# Mutating an antibody against a helical Bradyrhizobium protein

A methionine sat on a helix at the heart of this binding site, offering a flexible, oily side chain on a surface edged with charges. It belonged to the target, a DUF4142 domain-containing protein from Bradyrhizobium. The binder was an antibody Fv, and a script chose its mutations. Every structure and binding effect described here was predicted, and none was measured.

Target sequence: MDRAMHVQHLEEAERHIAQGEGHIVEQEDRIANLARDGHDTTEARKLLDNFYATQMLHIQHRDRIREELEQ

Starting design: VH: EVQLVQSGAEVKKPGASVKVSCKASGYSITRGDLHWVRQAPGQGLEWIGGIEPKEGETYYRRKFQGRVTMTADTSTSTVYMELSSLRSEDTAVYYCARVFYFESRGIRLYVYWGQGTLVTVSS VL: DVQVTQSPSSLSASVGDRVTITCRSSQSVTNDDGHNPLSWYLHKPGKAPQLLIYDASTRVSGVPDRFSGSGSGTDFTLTISSLQPEDFATYYCLQDLDNTFTFGQGTKVEIK

A model of the two together, with the target as the first chain:
Amino acid sequence: MDRAMHVQHLEEAERHIAQGEGHIVEQEDRIANLARDGHDTTEARKLLDNFYATQMLHIQHRDRIREELEQ
Amino acid sequence: EVQLVQSGAEVKKPGASVKVSCKASGYSITRGDLHWVRQAPGQGLEWIGGIEPKEGETYYRRKFQGRVTMTADTSTSTVYMELSSLRSEDTAVYYCARVFYFESRGIRLYVYWGQGTLVTVSS
Amino acid sequence: DVQVTQSPSSLSASVGDRVTITCRSSQSVTNDDGHNPLSWYLHKPGKAPQLLIYDASTRVSGVPDRFSGSGSGTDFTLTISSLQPEDFATYYCLQDLDNTFTFGQGTKVEIK
């Protein structure tokens, strides 16, 4: 029972991590375009930092689930 | 899934070299640095150095300069660390780790870690 | 090279105790942006290190609020306000200065 629930939570965590990688790539590309065009990148870089922080949360959550499954 | 998978355990004799691999999946290694960190038995964590895989730029702790070489193969999403002239004190678990750069703060952090590779140096 | 001294090297404590670990750098770690690239990691045998605190005092989301960090410049502190059984681990500070990462020696926390 608890193992099946942990597997579902692991799959969800992996999905969040993949989405987070996508958000990071998109934001990095926006920053590069802004910089190339000579625009201010300050706010875009703050948002990227937030994507990094969110990604750290998702990774640590997945790793905790893996430990509970005794990976 | 997003992960770093390292090559298997190695046993080496003093004076030999070892080459440990770290394969990334789920992200492009050209988008950030990877570092190598080791832990000898009963000891703390020790930073060895890092590589920027896109340009191949490397930087090493002074203690390891002349003995360590880090390389990247972006076509296989793999980073390598080679340590030469091995001694018994090089026995350790070697980790690769992905670095995030929080540019607005000027801060670098480890986010993904490989599972570790035990390198044993014995006569 | 910059030296980082972490203390104590080990300690024994009971569940519910307040634990304080210090990290001292031989040079100020404060960067040009006014931040302190000093982080705290938890490391359990057989597992990869886990980030708890970065920028001296910023707790990673999802890390229990009994963990807190403080300090700036050269002197930094990790505090566990009420020690739990799962907090048995070795704790490391990590300093990023002059393109070089330096770990403290580690503090082994044993629950008694």
């Amino acid at each position: 029972m608890d193992r099946a629930m942990h597997v579902q939570h692991l799959e969800e965590a992996e999905r969040h991590i993949a989405q987070g990688e996508g958000h990071i790539v998109e934001q990095e590309d926006r920053i590069a375009n802004l910089a190339r065009d000579g625009h201010d990148t300050t706010e875009a870089r703050k948002l990227l930092d937030n994507f990094y922080a969110t990604q750290m949360l998702h990774i640590q959550h997945r790793d905790r689930i893996r430990e509970e499954l005794e990976q | 899934e997003v992960q770093l998978v390292q090559s298997g355990a190695e046993v080496k004799k003093p004076g030999a070299s070892v080459k440990v691999s770290c394969k990334a999946s789920g992200y492009s290694i050209t988008r950030g640095d990877l570092h190598w960190v080791r832990q000898a038995p009963g000891q703390g964590l020790e930073w060895i150095g890092g590589i920027e895989p896109k340009e191949g730029e490397t930087y090493y702790r002074r203690k390891f300069q002349g003995r360590v070489t880090m390389t990247a193969d972006t076509s296989t999403s793999t980073v390598y660390m080679e340590l030469s002239s091995l001694r018994s004190e090089d026995t350790a678990v070697y980790y690769c780790a992905r670095v995030f750069y929080f540019e607005s703060r000027g801060i670098r952090l480890y986010v993904y870690w490989g599972q570790g590779t035990l390198v044993t140096v014995s006569s | 090279d910059v030296q980082v001294t972490q203390s104590p090297s080990s300690l024994s404590a009971s569940v519910g105790d307040r634990v304080t670990i210090t990290c001292r750098s031989s040079q100020s770690v404060t960067n040009d942006d006014g931040h302190n690239p000093l982080s705290w990691y938890l490391h359990k045998p057989g597992k990869a290190p886990q980030l708890l605190i970065y920028d001296a005092s910023t707790r990673v989301s999802g890390v229990p609020d009994r963990f807190s960090g403080s300090g700036s410049g050269t002197d930094f502190t990790l505090t566990i306000s009420s020690l739990q059984p799962e907090d048995f681990a070795t704790y490391y500070c990590l300093q990023d200065l002059d393109n070089t990462f330096t770990f403290g020696q580690g503090t082994k926390v044993e629950i008694k």

H: and L: mark the antibody's heavy and light chains, and target residues have no prefix. Numbering is sequential along each chain.

At the start, CDR-H3 lay against that methionine, M56, and nearby Y52, while H:R31 and H:R98 paired with target acids. Each variant was built on, and compared with, the best so far: the working design.

## H:Y112->I and L:S61->I

These isoleucines in CDR-H3 and CDR-L2 were predicted to stabilize the complex, and both were kept. H:I112 gave up tyrosine's hydrogen bonds to E21 and Q55 but still touched I59. L:I61 reached A53 as well as L57, and H:F100 gained M56 and I59. Broader nonpolar packing plausibly outweighed the lost bonds.

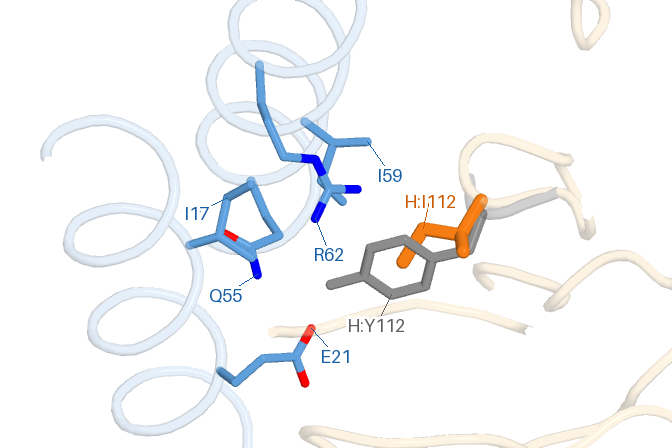
H:Y112->I near E21, Q55 and I59, with the old side chain gray, the new one orange and target residues blue. The close-ups each come from a single predicted structure, whose polar contacts are dashed; the description keeps to bonds found in a majority of the models.

## H:G26->H, H:E103->D, L:V60->I and L:I61->F

The calculation strongly disfavored these four mutations. The shorter H:D103 kept its salt bridge to R45 but stopped packing against it, and L:F61 lost A53. Framework contacts with Q60, R66 and E67 also disappeared, so the cost may have been widely spread.

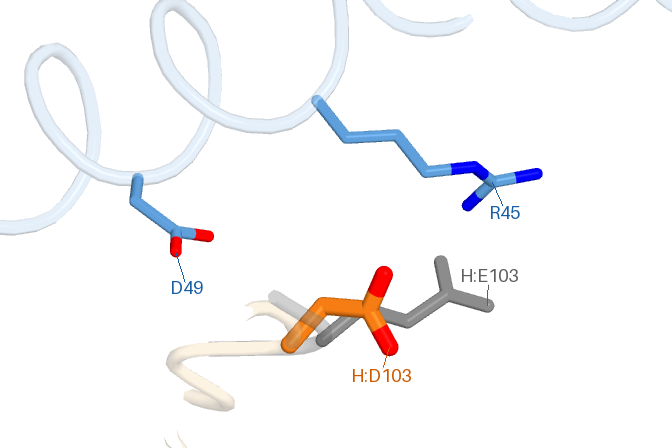
H:E103->D beside R45 and D49.

## H:R31->Y, H:Y101->W and H:V111->M

This trio was predicted to destabilize the complex greatly. In CDR-H1, H:Y31 still touched V25, but replaced arginine's salt bridges to E28 and D29 with packing and a hydrogen bond. A neutral ring probably suited that acidic patch less well, although H:F100 also lost M56.

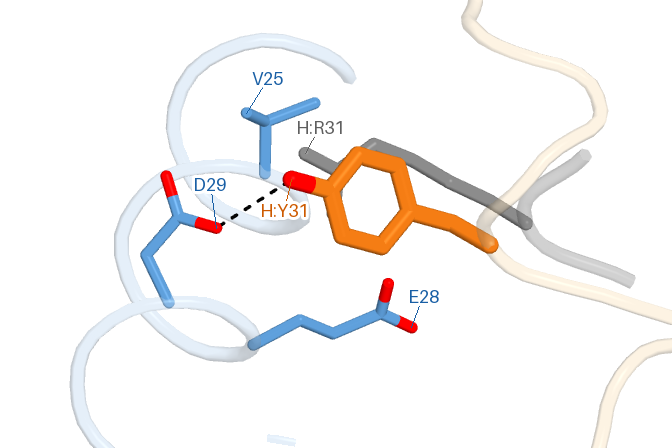
H:R31->Y beside V25, E28 and D29.

## H:R98->G and H:Y101->R

This CDR-H3 pair was disfavored by the calculation. Glycine removed the salt bridge to E21, the new H:R101 only grazed the target, and the antibody adopted a different pose. A positive charge elsewhere in the loop apparently could not substitute.

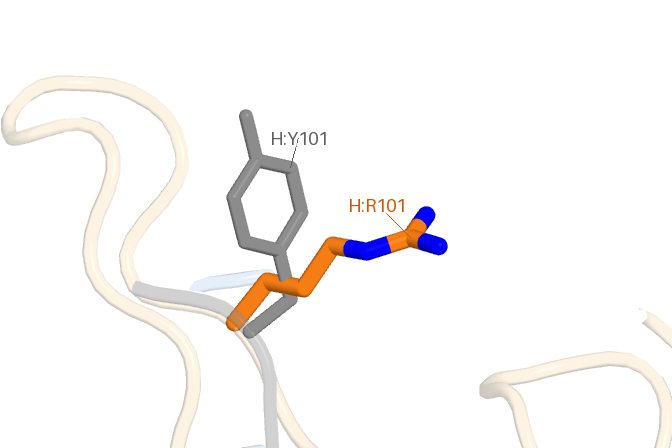
H:Y101->R, with the old binder laid onto the new pose and no target residue close enough to draw.

## H:Y101->F, H:E103->I, H:L109->V and H:I112->Y

Predicted stability stayed about level with these CDR-H3 mutations, which were not kept. H:I103 traded the R45 salt bridge for contact with L48 and a backbone hydrogen bond to D49. H:Y112 recovered its bonds to E21 and Q55, while H:V109 drew back from M56. Gains and losses may have cancelled.

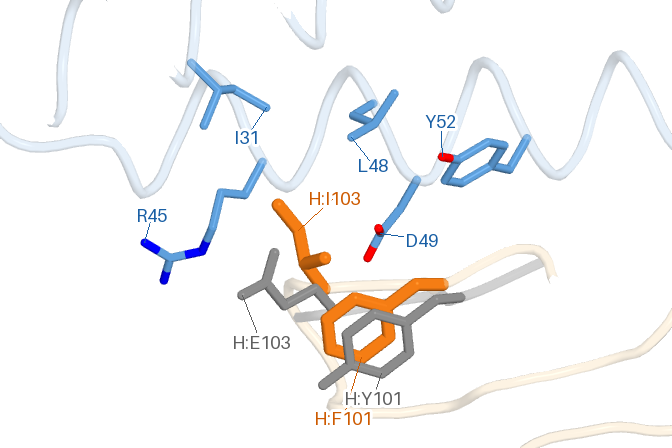
H:E103->I and H:Y101->F near R45, L48, D49 and Y52.

## H:E103->L, H:S104->T, H:R105->T and L:D33->Y

Favored by the calculation, all four entered the working design. In CDR-H3, H:L103 gave up the salt bridge, lay against R45 and L48, and bonded to D49 through its backbone. H:T104 retained serine's hydrogen bond to D49, added a backbone one, and packed against R45, K46 and D49.

This closer fit was a likely source of the gain. H:T105 only brushed D49 and L:Y33 in CDR-L1 made no lasting contact, though either could have helped indirectly.

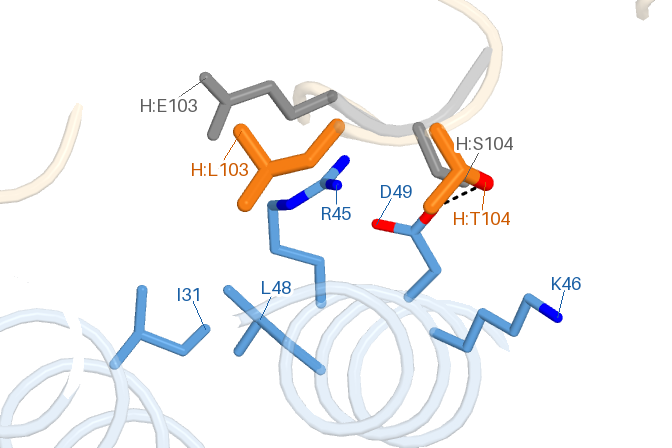
H:E103->L and H:S104->T near R45, K46, L48 and D49.

## H:R31->Y, H:F102->L, H:I112->V and L:I61->T

This combination was heavily disfavored, and the calculation could not place the antibody reliably. It removed both the charge facing E28 and D29 and the CDR-H3 ring that had covered D49, Y52, A53 and M56. Either loss could have mattered.

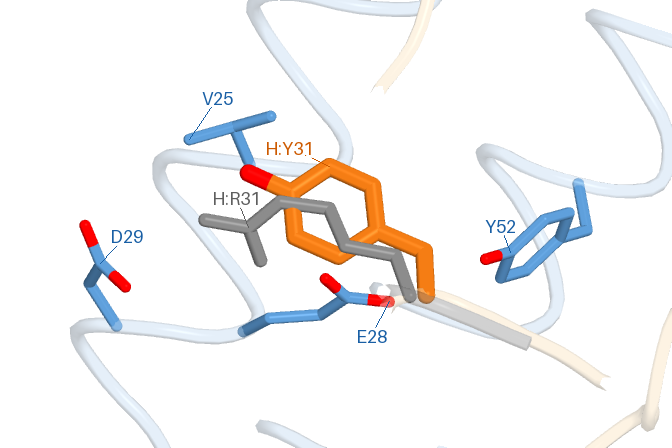
H:R31->Y, overlaid on the earlier pose, near V25, E28 and D29.

## H:G26->Y, H:F102->E, H:L103->Y and H:T104->S

A large destabilization was predicted for these four, with no trustworthy pose. In the old arrangement, H:E102 would have put a negative charge against a largely nonpolar patch and beside D49, a plausible mismatch.

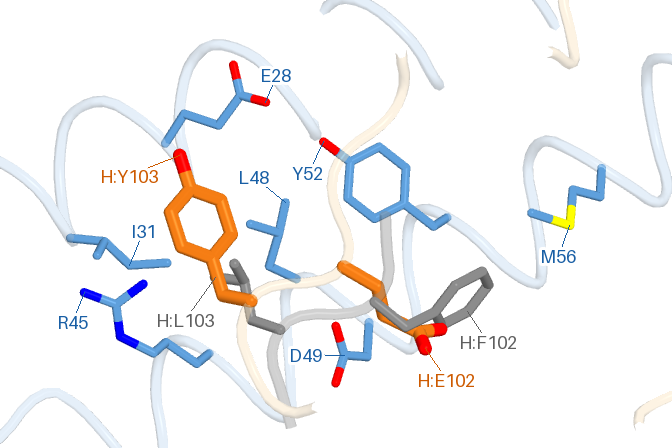
H:L103->Y and H:F102->E near R45, D49, Y52 and M56.

## H:R98->E, H:F102->L and L:I61->V

The calculation sharply disfavored this set and left the binding geometry uncertain. H:E98 turned the partner of E21 into a like charge, while H:L102 lacked the flat ring that had met Y52. Repulsion and poorer packing were both possible causes.

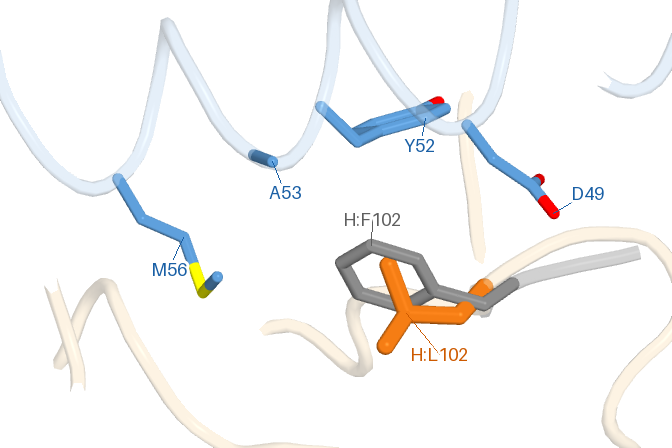
H:F102->L, overlaid on the earlier pose, near D49, Y52, A53 and M56.

## H:F100->I and H:L103->R

Together, these CDR-H3 mutations were predicted to destabilize the complex. H:F100 had spanned Y52, Q55, M56 and I59, whereas isoleucine reached only Y52. H:R103 preserved leucine's contacts and added a salt bridge to E28, seemingly too little to offset the missing ring.

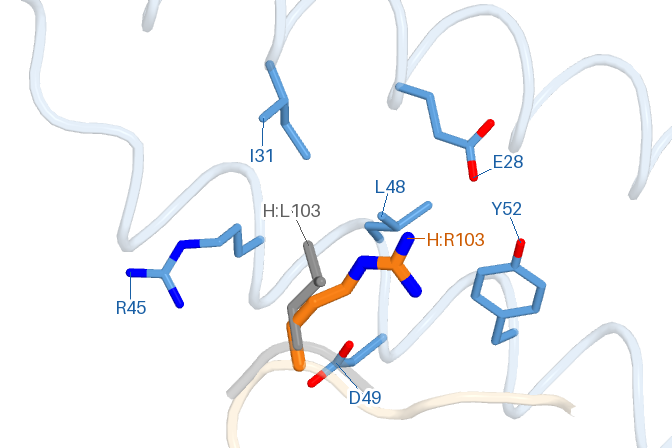
H:L103->R near E28, R45, L48 and D49.

## H:G26->Y, H:Y27->K and H:R98->L

These mutations were strongly disfavored by the calculation. H:L98 could not pair with E21, and H:K27 in CDR-H1 scarcely reached it. H:R31 picked up E21 but released D29, and CDR-H3 lost some packing on L48 and M56. One arginine apparently could not do the work of two.

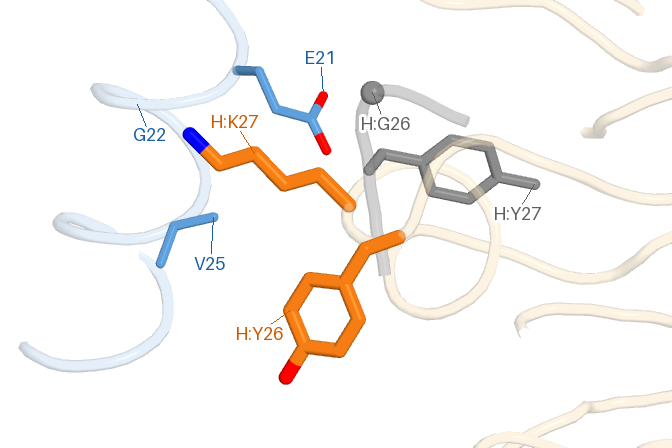
H:Y27->K and H:G26->Y near E21, G22 and V25.

## H:F100->V, H:L103->H, H:T104->Q and H:I112->N

This reworking of CDR-H3 was predicted to destabilize the complex severely. H:V100 held only Y52, H:H103 lost L48, H:Q104 lost R45, and H:N112 hardly met I59. The hydrogen bonds to D49 survived, suggesting that they could not compensate for thinner packing.

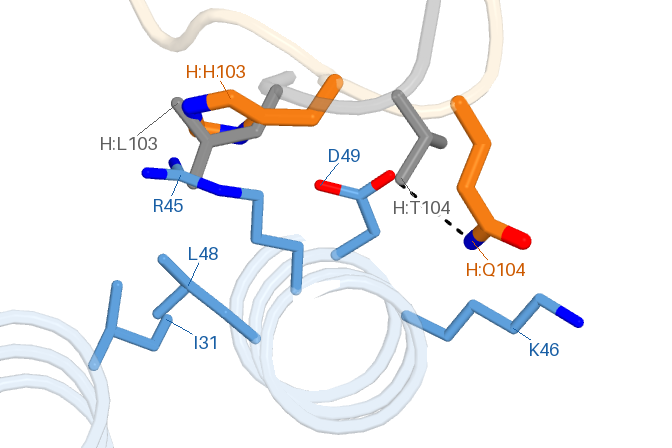
H:T104->Q and H:L103->H near R45, K46, L48 and D49.

## H:R98->Y, H:F102->E, H:T104->N and L:V60->N

The calculation heavily disfavored these four and yielded no dependable pose. Removing the salt bridge to E21 while replacing the ring over Y52 and M56 with an acid probably undermined two regions at once.

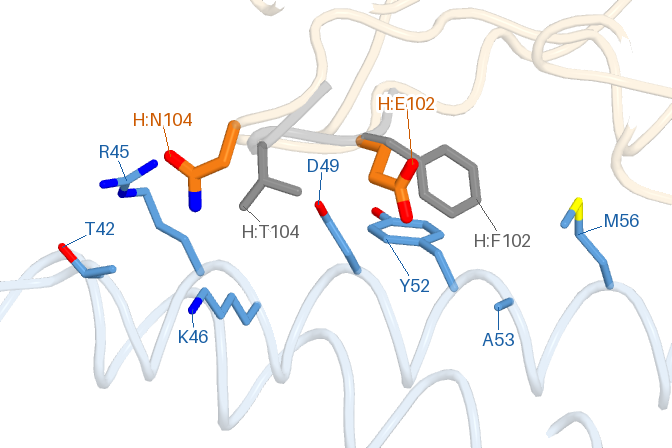
H:F102->E and H:T104->N, overlaid on the earlier pose, near K46, D49, Y52 and M56.

## H:Y101->R, H:T105->R and H:I112->Y

Marked destabilization was predicted for this CDR-H3 trio. Both arginines stayed at the fringe of the interface. H:Y112 regained its bonds to E21 and Q55 and touched I17, while H:F100 lost I59. These contacts did not explain so large a penalty.

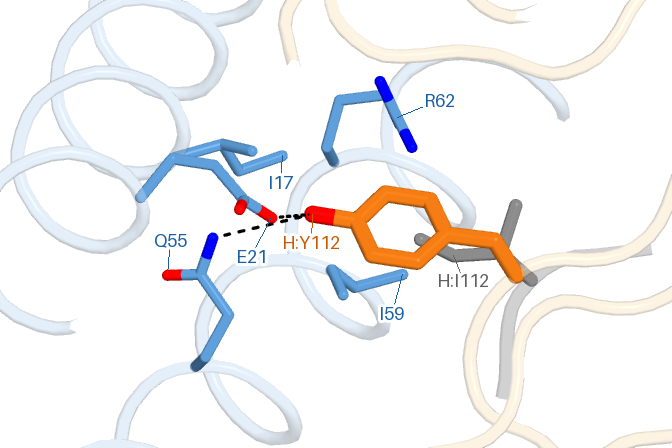
H:I112->Y near I17, E21, Q55 and I59.

## H:Y27->I and H:V111->I

The two isoleucines were strongly disfavored by the calculation. Each kept its predecessor's partners: E21 for H:I27, and M56 and I59 for H:I111. However, H:F100 lost Q55 and M56, and H:V2 lost E21. Extra bulk at H:111 may have crowded the CDR-H3 ring, though that mutation was never tested alone.

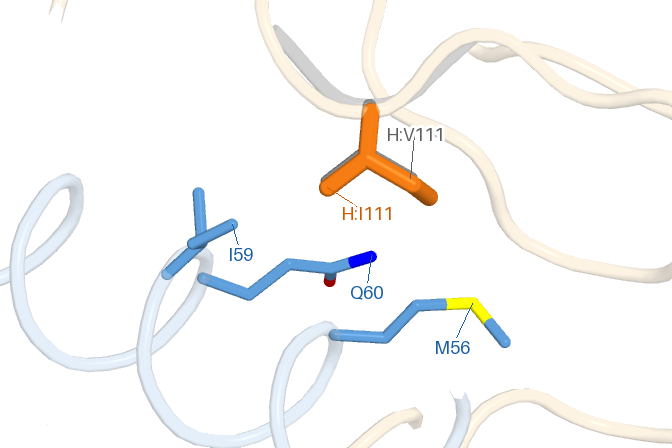
H:V111->I beside M56, I59 and Q60.

## H:R31->N and H:R98->S

Replacing both arginines was predicted to destabilize the complex greatly, and no reliable placement emerged. Short, neutral side chains could not recreate the salt bridges to E21, E28 and D29, which suggested that these pairings helped orient the antibody.

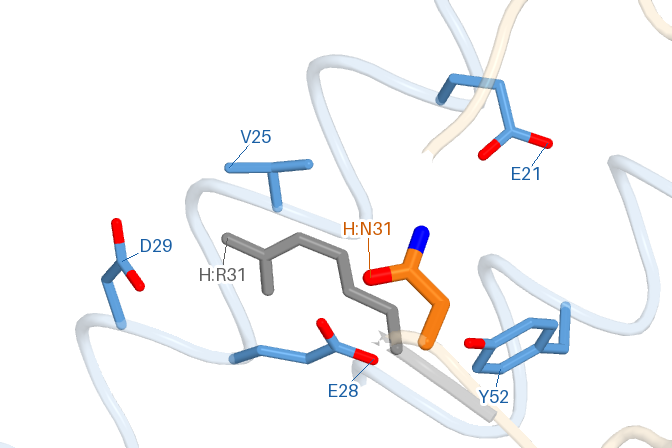
H:R31->N, overlaid on the earlier pose, near E21, V25, E28 and D29.

## H:E52->S, H:I107->V and H:L109->V

The calculation favored these three, and they were carried forward. Neither H:52 in CDR-H2 nor H:107 in CDR-H3 had a steady target contact before or after, and H:V109 loosened its contact with M56. Elsewhere, H:Q3 bonded to R66, L:Q50 met Q60 and L:I61 regained A53, while other contacts lapsed. The benefit may have been indirect, as the mutated residues' own contacts did not explain it.

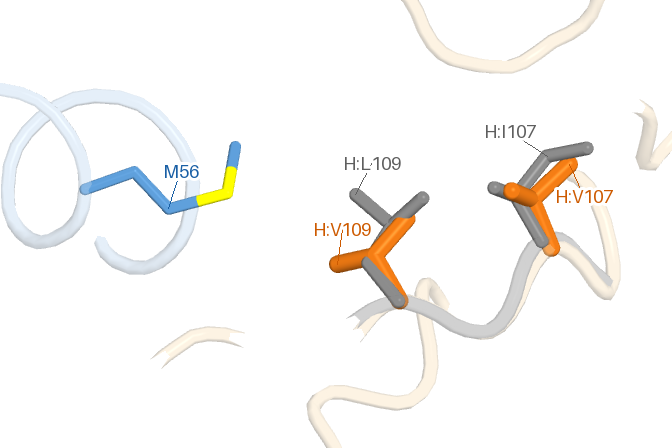
H:L109->V and H:I107->V, shown with M56.

## H:Y101->R and L:I61->V

This pair left predicted stability essentially unchanged and was not adopted. H:R101 remained peripheral, while the smaller L:V61 held L57 but lost A53. Framework contacts from H:Q3 and L:Q50 also lapsed, with little apparent net cost.

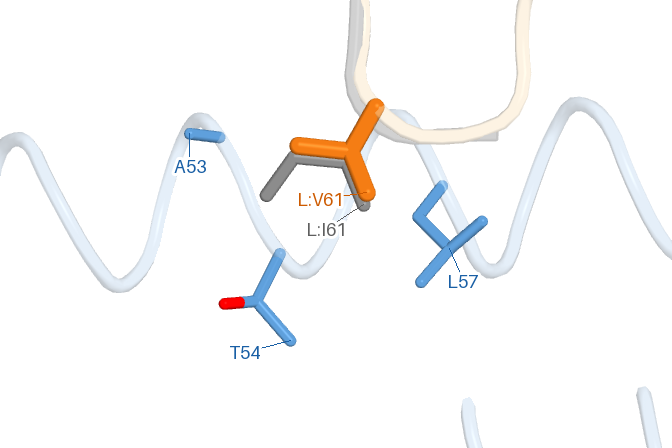
L:I61->V near A53, T54 and L57.

## The resulting design

The best design combined H:E52->S, H:E103->L, H:S104->T, H:R105->T, H:I107->V, H:L109->V, H:Y112->I, L:D33->Y and L:S61->I. The calculation strongly favored it over the start and modelled its interface with confidence.

Final sequence: VH: EVQLVQSGAEVKKPGASVKVSCKASGYSITRGDLHWVRQAPGQGLEWIGGISPKEGETYYRRKFQGRVTMTADTSTSTVYMELSSLRSEDTAVYYCARVFYFLTTGVRVYVIWGQGTLVTVSS VL: DVQVTQSPSSLSASVGDRVTITCRSSQSVTNDYGHNPLSWYLHKPGKAPQLLIYDASTRVIGVPDRFSGSGSGTDFTLTISSLQPEDFATYYCLQDLDNTFTFGQGTKVEIK

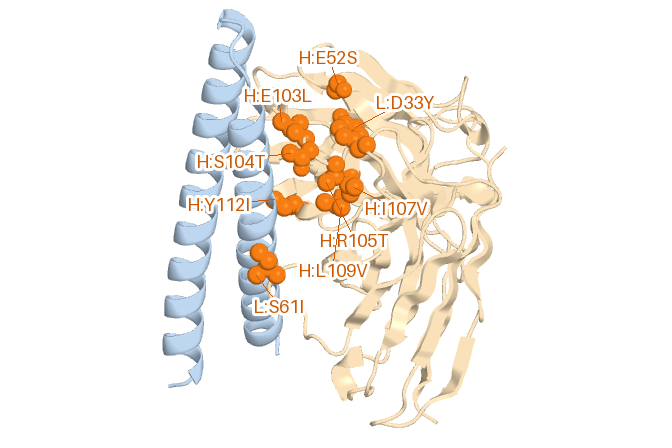
The final complex, with the target pale blue, the binder pale orange and side chains that differ from the start as orange spheres.

## What this target wants from a binder

The predictions favored an aromatic center, with H:F100 and H:F102 over Y52 and M56. Compact nonpolar residues surrounded it: H:V111 and H:I112 at I59, and L:I61 at A53 and L57. Tyrosine at H:112 and valine at L:61 were each tolerated in one combination.

Along the acidic helix, the preference was for positive charge, with H:R98 facing E21 and H:R31 facing E28 and D29. Around R45, L48 and D49, it was for packing plus hydrogen bonds, supplied by H:L103 and H:T104. The salt bridge to R45 appeared dispensable.

Because mutations always came in groups, these assignments remain inferences. Still, every variant that replaced either of those arginines or either central phenylalanine was disfavored. The predictions argued most consistently against removing those charges, shrinking those rings or putting an acid at H:102.